Minibinder against bacterial MurE ligase: a change-by-change walkthrough

The target is UDP-N-acetylmuramoylalanyl-D-glutamate--2,6-diaminopimelate ligase (MurE) from Bacteria, an enzyme of cell-wall precursor synthesis. The binder is a 63-residue minibinder. Both chains are numbered sequentially as shown.

Target sequence: MPGLCAPTGRLEPVQGPADDIAVLIDFAHTDDALANCLRAARLATPPGARLWVVFGCGGNKDRAKRPRMGAAAVELADHAIVTSDNPRIEDPEAIIDEVFAGIPAEKCGYIRREADRRAAIRVAVLEAAPGDVLVIAGKGHEREQELPDGSGGTRTIPFDDHQVAREALAERRSTQDTRPATQAAEGVQQ

Starting binder: QRIRSERAERIGDFLVVVLQIDETTRIAFIFHDGELSFLILQIRQEDGTLRLFVFPREDIESQ

Structure prediction before any mutation:
């Protein structure tokens, strides 16, 4: 397709030049794909910095991958937050329970749960230290989230990982900017 | 005297190339399906803090 370039959806950076962490959006939604993107992101993560992952599993299909994705996340990332992808007709908390079933008991302190995907992304972005790398996996360029409607069907809300990540990054910058300006006119670093 | 090294790893459809330019400066290139996706420039400052600069493919290839 000459003159046309579609976004890859594979470790696509979201942060701007003022941000002090890297945030990468990835379409990975299988355990093998998640492992590959985390191994690639780990190599890109500076020594001494941490790798974060925010991910969830979709409802309605392939439940067997859920425990394997949990195991991959806790093995390959320093911090993981299990959230919702598209639960569809399934209970979001039940999907997360199945992801946690793959995590060895001794590693459960390395992974958190937050079914609200917006909140999960926000927590990761706000808690990351300068130099950290965050992967947000599973939805890629999707612009919607499919949720249960309470009656056996689904409802759809607008949801864009890129937008949510950018909002969280803006909040991060805002909270870091509350320090006094005593270092002043030169506030050129950081 | 600067220390230089290069590491390249193929991971599925990714290729990651890491260049340690000197004691403070590291560049990681991330390729997907043979095309550059982005690079990360990492600079360790004198106080030990890291600064990251991420350049997406669009900024690298387009003017």
């Amino acid at each position: 397709m000459p003159g046309l370039c579609a976004p890859t959806g594979r470790l696509e950076p979201v942060q701007g030049p003022a941000d002090d962490i890297a945030v990468l959006i990835d379409f990975a939604h299988t355990d093998d794909a998640l492992a590959n993107c985390l191994r690639a992101a780990r190599l890109a993560t500076p020594p001494g910095a941490r790798l974060w992952v925010v991910f969830g599993c979709g409802g309605n299909k392939d439940r067997a991958k859920r425990p394997r994705m949990g195991a991959a996340a806790v093995e390959l990332a320093d911090h993981a937050i299990v959230t919702s992808d598209n639960p569809r007709i399934e209970d979001p908390e039940a999907i997360i329970d199945e992801v946690f079933a793959g995590i060895p008991a001794e590693k459960c302190g390395y992974i958190r749960r937050e079914a609200d995907r917006r909140a999960a992304i926000r927590v990761a972005v706000l808690e990351a230290a300068p130099g950290d790398v965050l992967v947000i996996a599973g939805k890629g360029h999707e612009r919607e989230q499919e949720l249960p409607d309470g009656s056996g069907g689904t409802r759809t809300i607008p949801f864009d990982d890129h937008q949510v990540a950018r909002e969280a990054l803006a909040e991060r910058r805002s909270t870091q900017d509350t320090r006094p300006a005593t270092q002043a006119a030169e506030g050129v670093q950081q | 005297q600067r220390i230089r090294s290069e590491r390249a790893e193929r991971i599925g459809d990714f290729l990651v190339v890491v260049l340690q330019i000197d004691e403070t400066t590291r560049i990681a290139f991330i390729f997907h399906d043979g095309e550059l996706s982005f690079l990360i420039l990492q600079i360790r400052q004198e106080d030990g803090t890291l600064r990251l600069f991420v350049f997406p493919r669009e900024d690298i290839e387009s003017q």

The site combines one helix face (Asn36, Cys37, Arg39, Ala40, Leu43, Ala44) with the loops around it: Thr8 to Gln15, Pro17 to Ile21, Thr45 to Pro47, and Pro130 with Gly131. Much of it is nonpolar, with Arg10, Asn36 and exposed backbone adding polar spots. The binder meets it with strands. In the starting model, binder Ile11, Phe14 and Val16 lie on the helix, Phe38 sits against Leu11, Pro13 and Leu24, and Arg26 and Gln42 hydrogen-bond to target backbone near the helix end.

Structures and outcomes alike are computed, not measured: every effect below comes down to how a structure prediction model scores the interface. Whether any of these designs really binds is unknown. Each candidate is compared with the incumbent, which at first is the starting design.

1. The first candidate changes alanine 28 to isoleucine. Ala28 is on binder strand 3, where its small side chain rests on target Ala44. If this change is introduced, the predicted verdict for binding is a large impairment, so the incumbent stays. Ile28 still touches Ala44, and binder Arg7 and Val18 now reach Leu43, but Ile11 loses Leu43, Phe14 loses Asn36 and Ile30 loses Ala44. A likely reason is size: the bulkier side chain may not fit here without disturbing its neighbors.

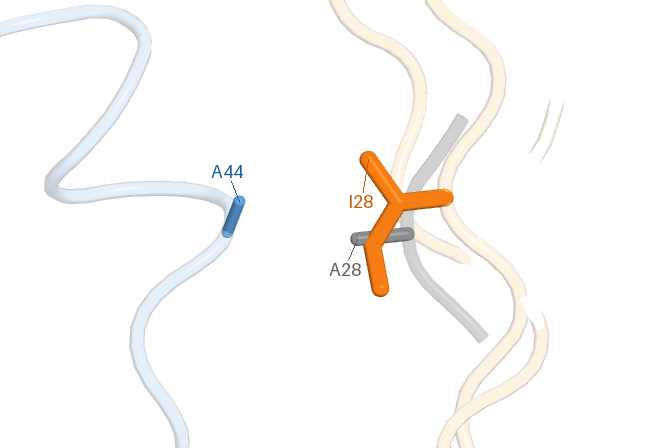
Close-up of alanine 28 to isoleucine, with target Ala44 drawn; the old side chain is gray, the new one orange and the target's residues blue. Each close-up shows one of several predicted models, with close polar atoms joined by dashes; a bond that most other predictions lack is treated as absent in the text.

2. Next is aspartate 47 to asparagine, in the loop before strand 5. Asp47 has no steady contact with the target. The change leaves predicted binding to the target about the same, and the incumbent stays. Asn47 makes no steady contact either. Elsewhere, binder Leu52 picks up Pro46 while Phe14 loses Asn36. Removing a charge probably matters little at a position this far from the target.

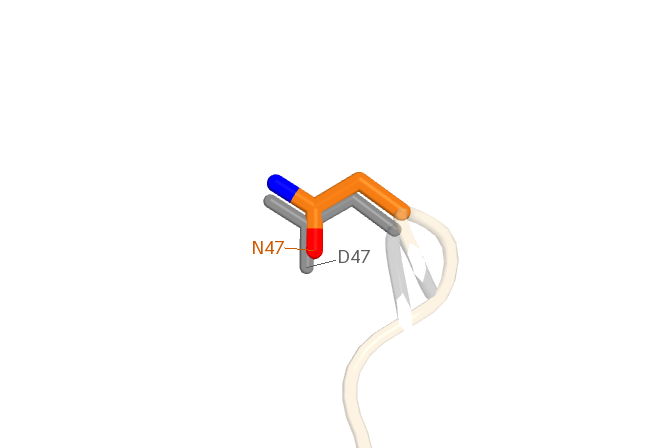
Close-up of aspartate 47 to asparagine; no target residue is close enough to be drawn.

3. This candidate changes glutamate 46 to proline, in the same loop. Glu46 also has no steady partner on the target. Computed scoring places the change about level with the incumbent, which is kept. Pro46 of the binder touches nothing steadily, and no other contact changes. The loop seems to tolerate the swap, presumably because it lies outside the interface.

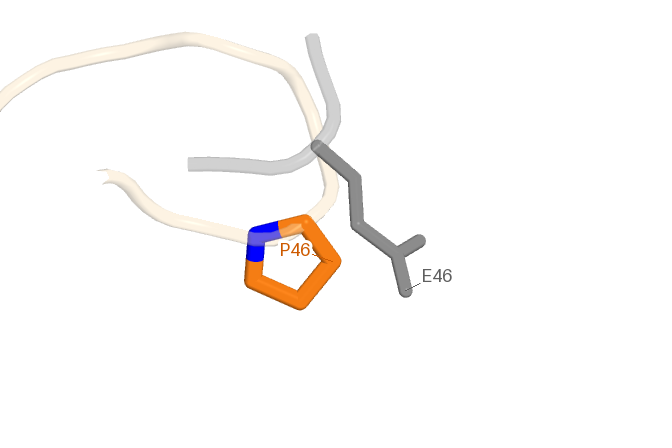
Close-up of glutamate 46 to proline; no target residue is close enough to be drawn.

4. Three changes come together: alanine 28 to asparagine, proline 56 to threonine and arginine 57 to tyrosine. Ala28 rests on Ala44, Pro56 makes slight contact with Pro13, and Arg57, at the start of the C-terminal helix, lightly touches Cys5, Ala6 and Thr8. If the three are introduced, the predicted verdict is again a large impairment, and the incumbent stays. Asn28 still sits on Ala44 and Thr56 still grazes Pro13, but Tyr57 has no steady contact and Arg26 loses its hydrogen bond to the backbone of Ala44. The drop can't be pinned on one change, though a larger, polar residue against Ala44 is a plausible contributor.

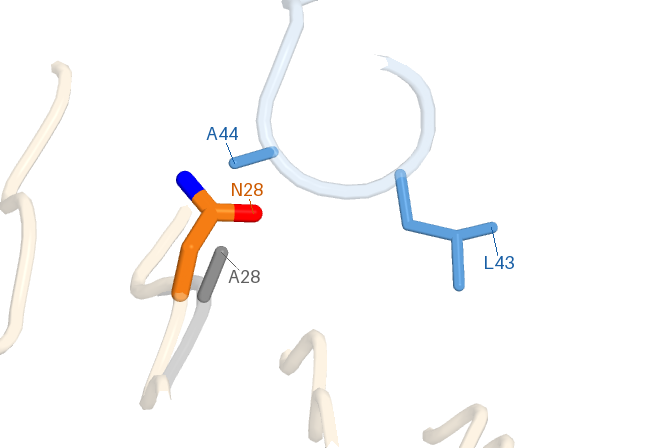
Close-up of alanine 28 to asparagine, with target Leu43 and Ala44 drawn.

5. Another triple: phenylalanine 38 to arginine, glutamine 45 to leucine and arginine 51 to histidine. Phe38, on strand 4, packs against Leu11, Pro13 and Leu24; Gln45 and Arg51 have no steady contact. Together the changes weaken predicted binding to the target by a wide margin, and the incumbent stays. Arg38 hydrogen-bonds to the backbone of Arg10 and Leu11 and keeps Leu11 and Pro13, but loses Leu24. Leu45 and His51 touch nothing steadily. Trading an aromatic ring for a charged chain in a nonpolar pocket is the likeliest problem, though the three weren't separated.

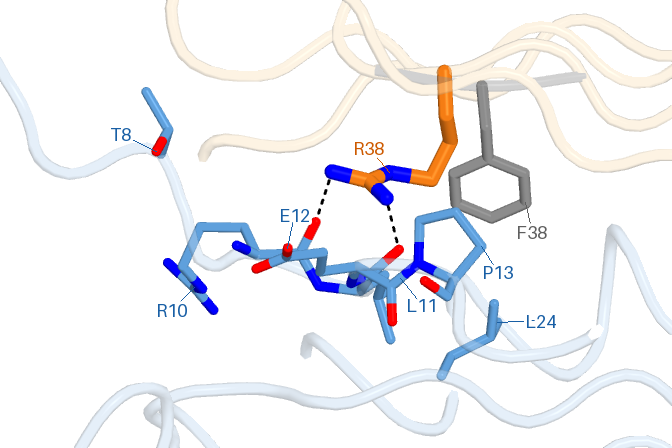
Close-up of phenylalanine 38 to arginine, with target Thr8, Arg10, Leu11, Glu12, Pro13 and Leu24 drawn.

6. Here the changes are phenylalanine 14 to glutamine, serine 37 to glutamate and leucine 52 to asparagine. Phe14, on strand 2, covers Arg10, Leu11, Asn36, Cys37 and Ala40. Ser37 lightly touches Thr8, Arg10 and Leu11, and Leu52 packs on Ile21 and Gly131. Computed scoring places the trio far below the incumbent, which stays. Asn52 keeps its packing and adds hydrogen bonds to the backbone of Gly131 and Asp132, but Gln14 only grazes Arg10, Leu11 and Ala40, and Glu37 has no steady contact. Losing the broad aromatic surface at 14 may well outweigh the new hydrogen bonds, but the bundle doesn't prove it.

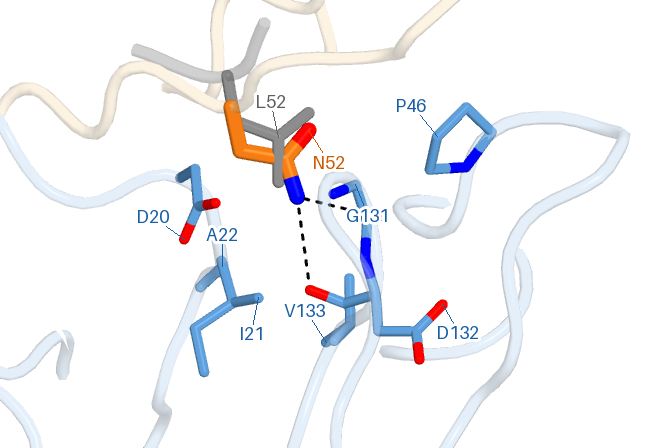
Close-up of leucine 52 to asparagine, with target Asp20, Ile21, Ala22, Pro46, Gly131, Asp132 and Val133 drawn.

7. This one is leucine 50 to tryptophan. Leu50, on strand 5, packs on Pro46 and Gly131. If the change is introduced, the predicted verdict for binding is an improvement, and this candidate becomes the incumbent. Trp50 packs on Pro46 and Pro47 and hydrogen-bonds to the backbone of Pro47. Leu52 gains Pro46, while Arg26 gives up its hydrogen bond to the backbone of Ala44. A large aromatic ring suits a pair of prolines, which probably explains the gain.

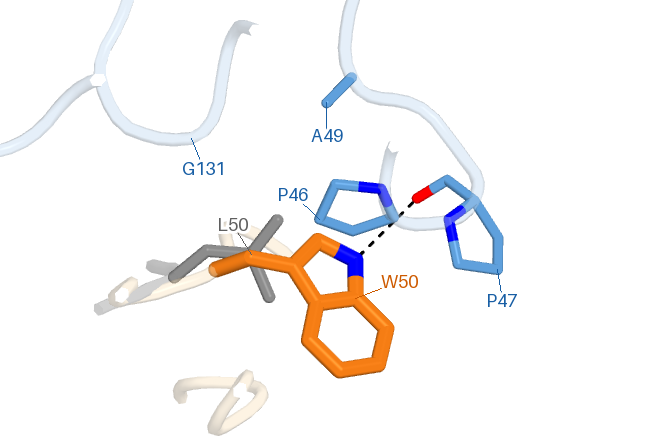
Close-up of leucine 50 to tryptophan, with target Pro46, Pro47, Ala49 and Gly131 drawn.

8. On the Trp50 background, serine 37 becomes lysine. Ser37 is on strand 4 and only grazes Arg10, Leu11 and Pro13. The change leaves predicted binding to the target about the same, so the incumbent stays. Lys37 forms a salt bridge with target Glu12, and Trp50 gains a backbone-to-backbone hydrogen bond with Gly131, but the whole pose shifts. The opposite charges match, yet the contacts don't show why that brings no net gain.

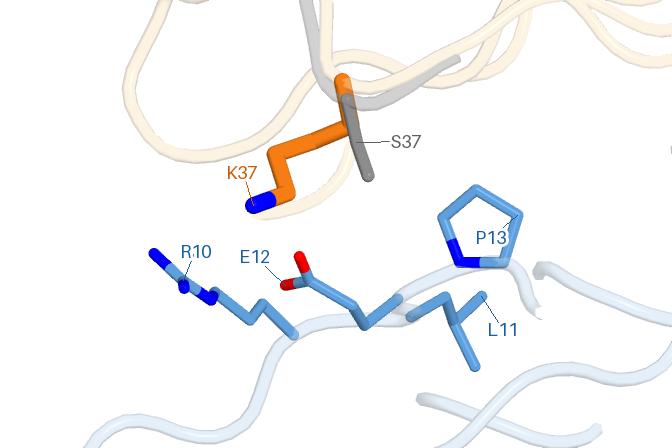
Close-up of serine 37 to lysine, with target Arg10, Leu11, Glu12 and Pro13 drawn.

9. Aspartate 47 to asparagine returns, now alongside Trp50. Asp47 still has no steady contact. Computed scoring places it about level with the incumbent, which is kept. Asn47 makes no steady contact and nothing else changes, in keeping with a position that takes little part in binding.

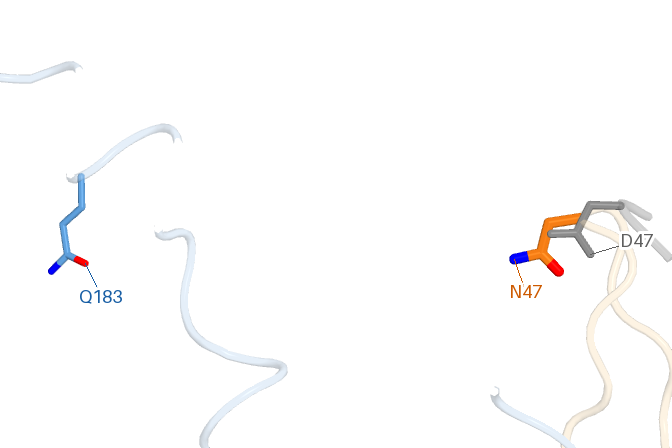
Close-up of aspartate 47 to asparagine on the later background, with target Gln183 drawn.

10. This candidate changes glutamine 1 to methionine, at the loose N-terminus. Gln1 has no steady contact with the target. If the change is introduced, the predicted verdict is no real change, and the incumbent stays. Met1 finds no partner either, so the neutral result is unsurprising.

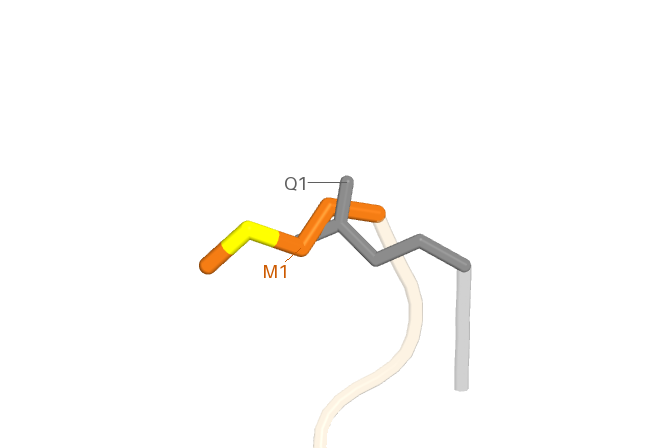
Close-up of glutamine 1 to methionine; no target residue is close enough to be drawn.

11. Next is isoleucine 11 to threonine. Ile11, on strand 1, packs on Asn36, Arg39, Ala40 and Leu43 of the helix. The change leaves predicted binding about the same, and the incumbent stays. Thr11 hydrogen-bonds to Asn36 and still packs on Arg39 and Ala40, but loses Leu43. The backbone of Gly12 also hydrogen-bonds to Asn36, and that of Trp50 pairs with Gly131. The new polar contacts may roughly pay for the lost nonpolar one.

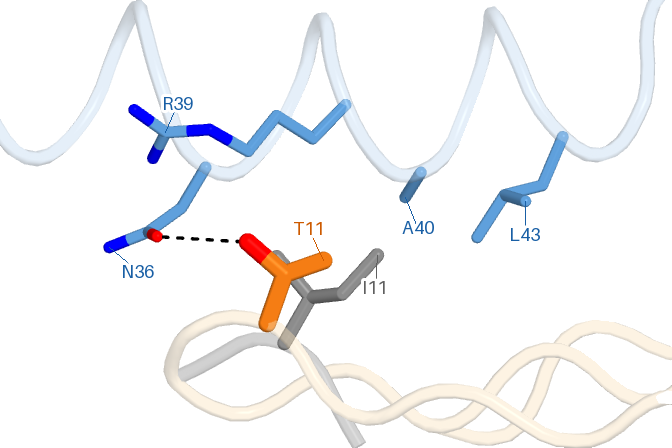
Close-up of isoleucine 11 to threonine, with target Asn36, Arg39, Ala40 and Leu43 drawn.

12. Valine 16 to glutamate comes next. Val16, on strand 2, sits on Ala40 and Leu43. Computed scoring places the change far below the incumbent, which stays. Glu16 still packs on both residues, and His32 gains a hydrogen bond to Arg10. The likely fault is a negative charge pressed against a nonpolar patch.

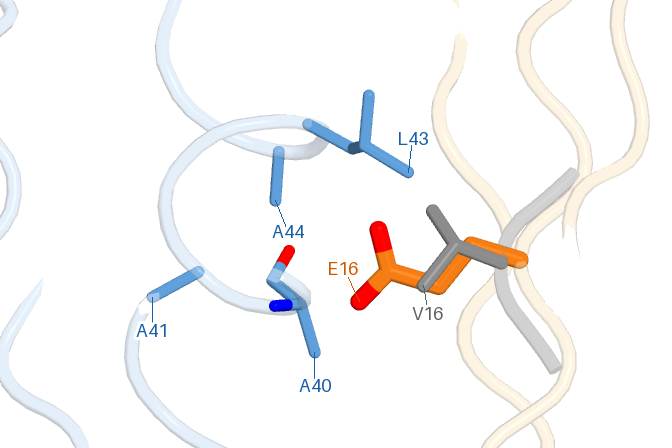
Close-up of valine 16 to glutamate, with target Ala40, Ala41, Leu43 and Ala44 drawn.

13. Three changes again: histidine 32 to tyrosine, leucine 52 to proline and proline 56 to threonine. His32, on strand 3, packs on Arg10; Leu52 packs on Ile21, Pro46 and Gly131; Pro56 grazes Pro13. If the three are introduced, the predicted verdict for binding is an improvement, and this candidate becomes the incumbent. Tyr32 packs on both Thr8 and Arg10, Pro52 on Asp20 and Ile21, and Thr56 still grazes Pro13. Arg26 regains the backbone of Ala44 and adds Pro46, Thr49 reaches Pro130, and Ile30 loses Ala44. Tyrosine's larger ring may help, but no candidate separates the three.

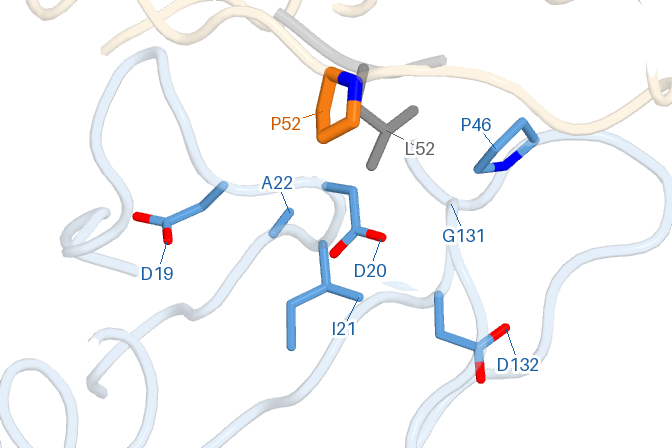
Close-up of leucine 52 to proline, with target Asp19, Asp20, Ile21, Ala22, Pro46, Gly131 and Asp132 drawn.

14. This candidate combines phenylalanine 14 to tryptophan, phenylalanine 53 to serine and glutamate 61 to histidine. Phe14 covers its five residues around the helix, Phe53 grazes Pro17, and Glu61 has no steady contact. Together the changes weaken predicted binding to the target, and the incumbent stays. Trp14 packs on the same five residues, while Ser53 and His61 touch nothing steadily. Binder Arg51 swaps its hydrogen bond to the backbone of Asp19 for one to Ala18 and leaves Asp20. The extra bulk at 14 may be a poor fit, but the contacts don't settle which change costs most.

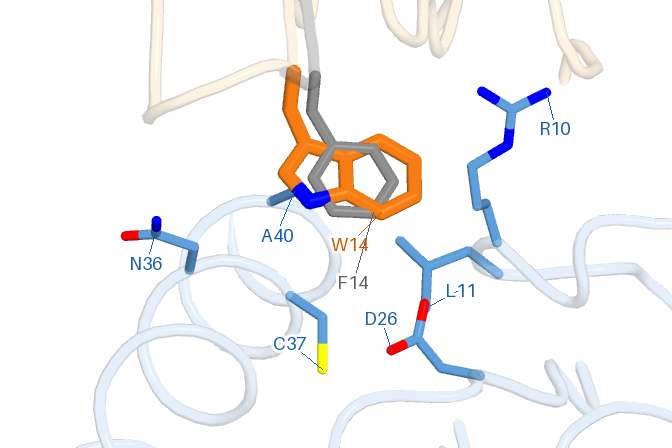
Close-up of phenylalanine 14 to tryptophan, with target Arg10, Leu11, Asp26, Asn36, Cys37 and Ala40 drawn.

15. Arginine 7 to glutamate, arginine 26 to histidine and glutamine 42 to glycine arrive together. Arg7 packs on Leu43. Arg26 hydrogen-bonds to the backbone of Leu43 and Ala44 and packs on Pro46 and Pro47. Gln42 hydrogen-bonds to the backbone of Ala44 and packs on Pro46. Computed scoring places the trio below the incumbent, which stays. His26 packs on Ala44, Pro46 and Pro47 but makes no hydrogen bond, and Glu7 and Gly42 have no steady contact; Trp50 does pair with the backbone of Gly131. Losing the side-chain hydrogen bonds at the helix end is a reasonable explanation, with the shares unknown.

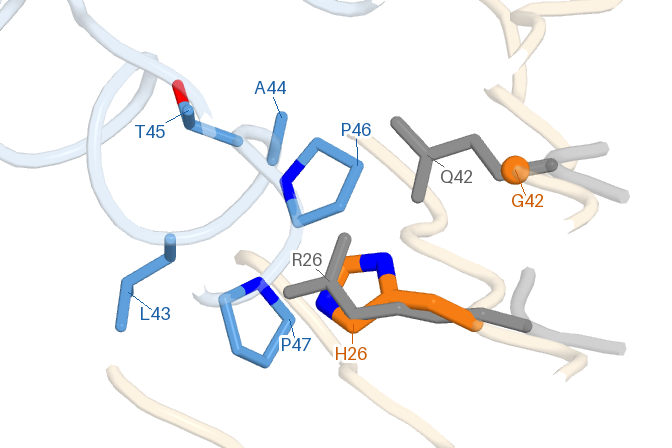
Close-up of arginine 26 to histidine and glutamine 42 to glycine, with target Leu43, Ala44, Thr45, Pro46 and Pro47 drawn.

The overall best is therefore candidate 13, carrying Trp50, Tyr32, Pro52 and Thr56. It is predicted to bind far better than the starting design, with a confidently modelled interface.

Final binder: QRIRSERAERIGDFLVVVLQIDETTRIAFIFYDGELSFLILQIRQEDGTWRPFVFTREDIESQ

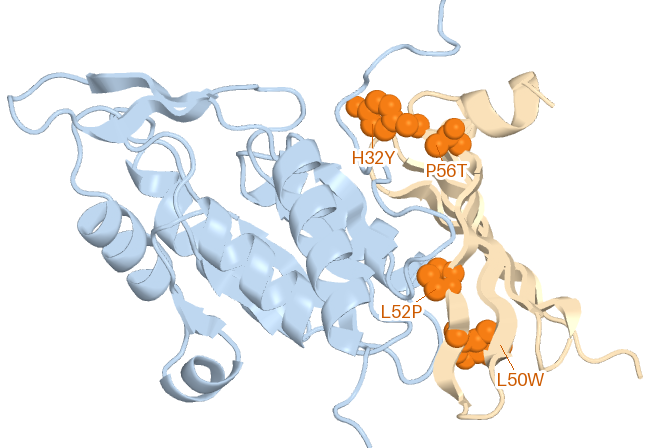
The whole final complex, target pale blue and binder pale orange, with the side chains that differ from the start as orange spheres.

So what does this target want from a binder? The predictions favor a nonpolar face on the helix: Val16 against Ala40 and Leu43, where glutamate alone costs a lot, and probably Phe14, since both replacements there fared worse, though always in company. Position 11 is more forgiving, taking isoleucine or threonine. Keep position 28 small; isoleucine alone fails badly, and asparagine fails within a group. Put a large aromatic at 50 to meet Pro46 and Pro47, the clearest single gain. An aromatic at 38 looks right for Leu11, Pro13 and Leu24, and Arg26 and Gln42 look worth keeping for the backbone at the helix end, though both lessons come from grouped changes. Tyr32, Pro52 and Thr56 work as a set, with individual credit open. Avoid charge against the nonpolar patches, and expect little from positions 1, 46 and 47, which sit away from the target.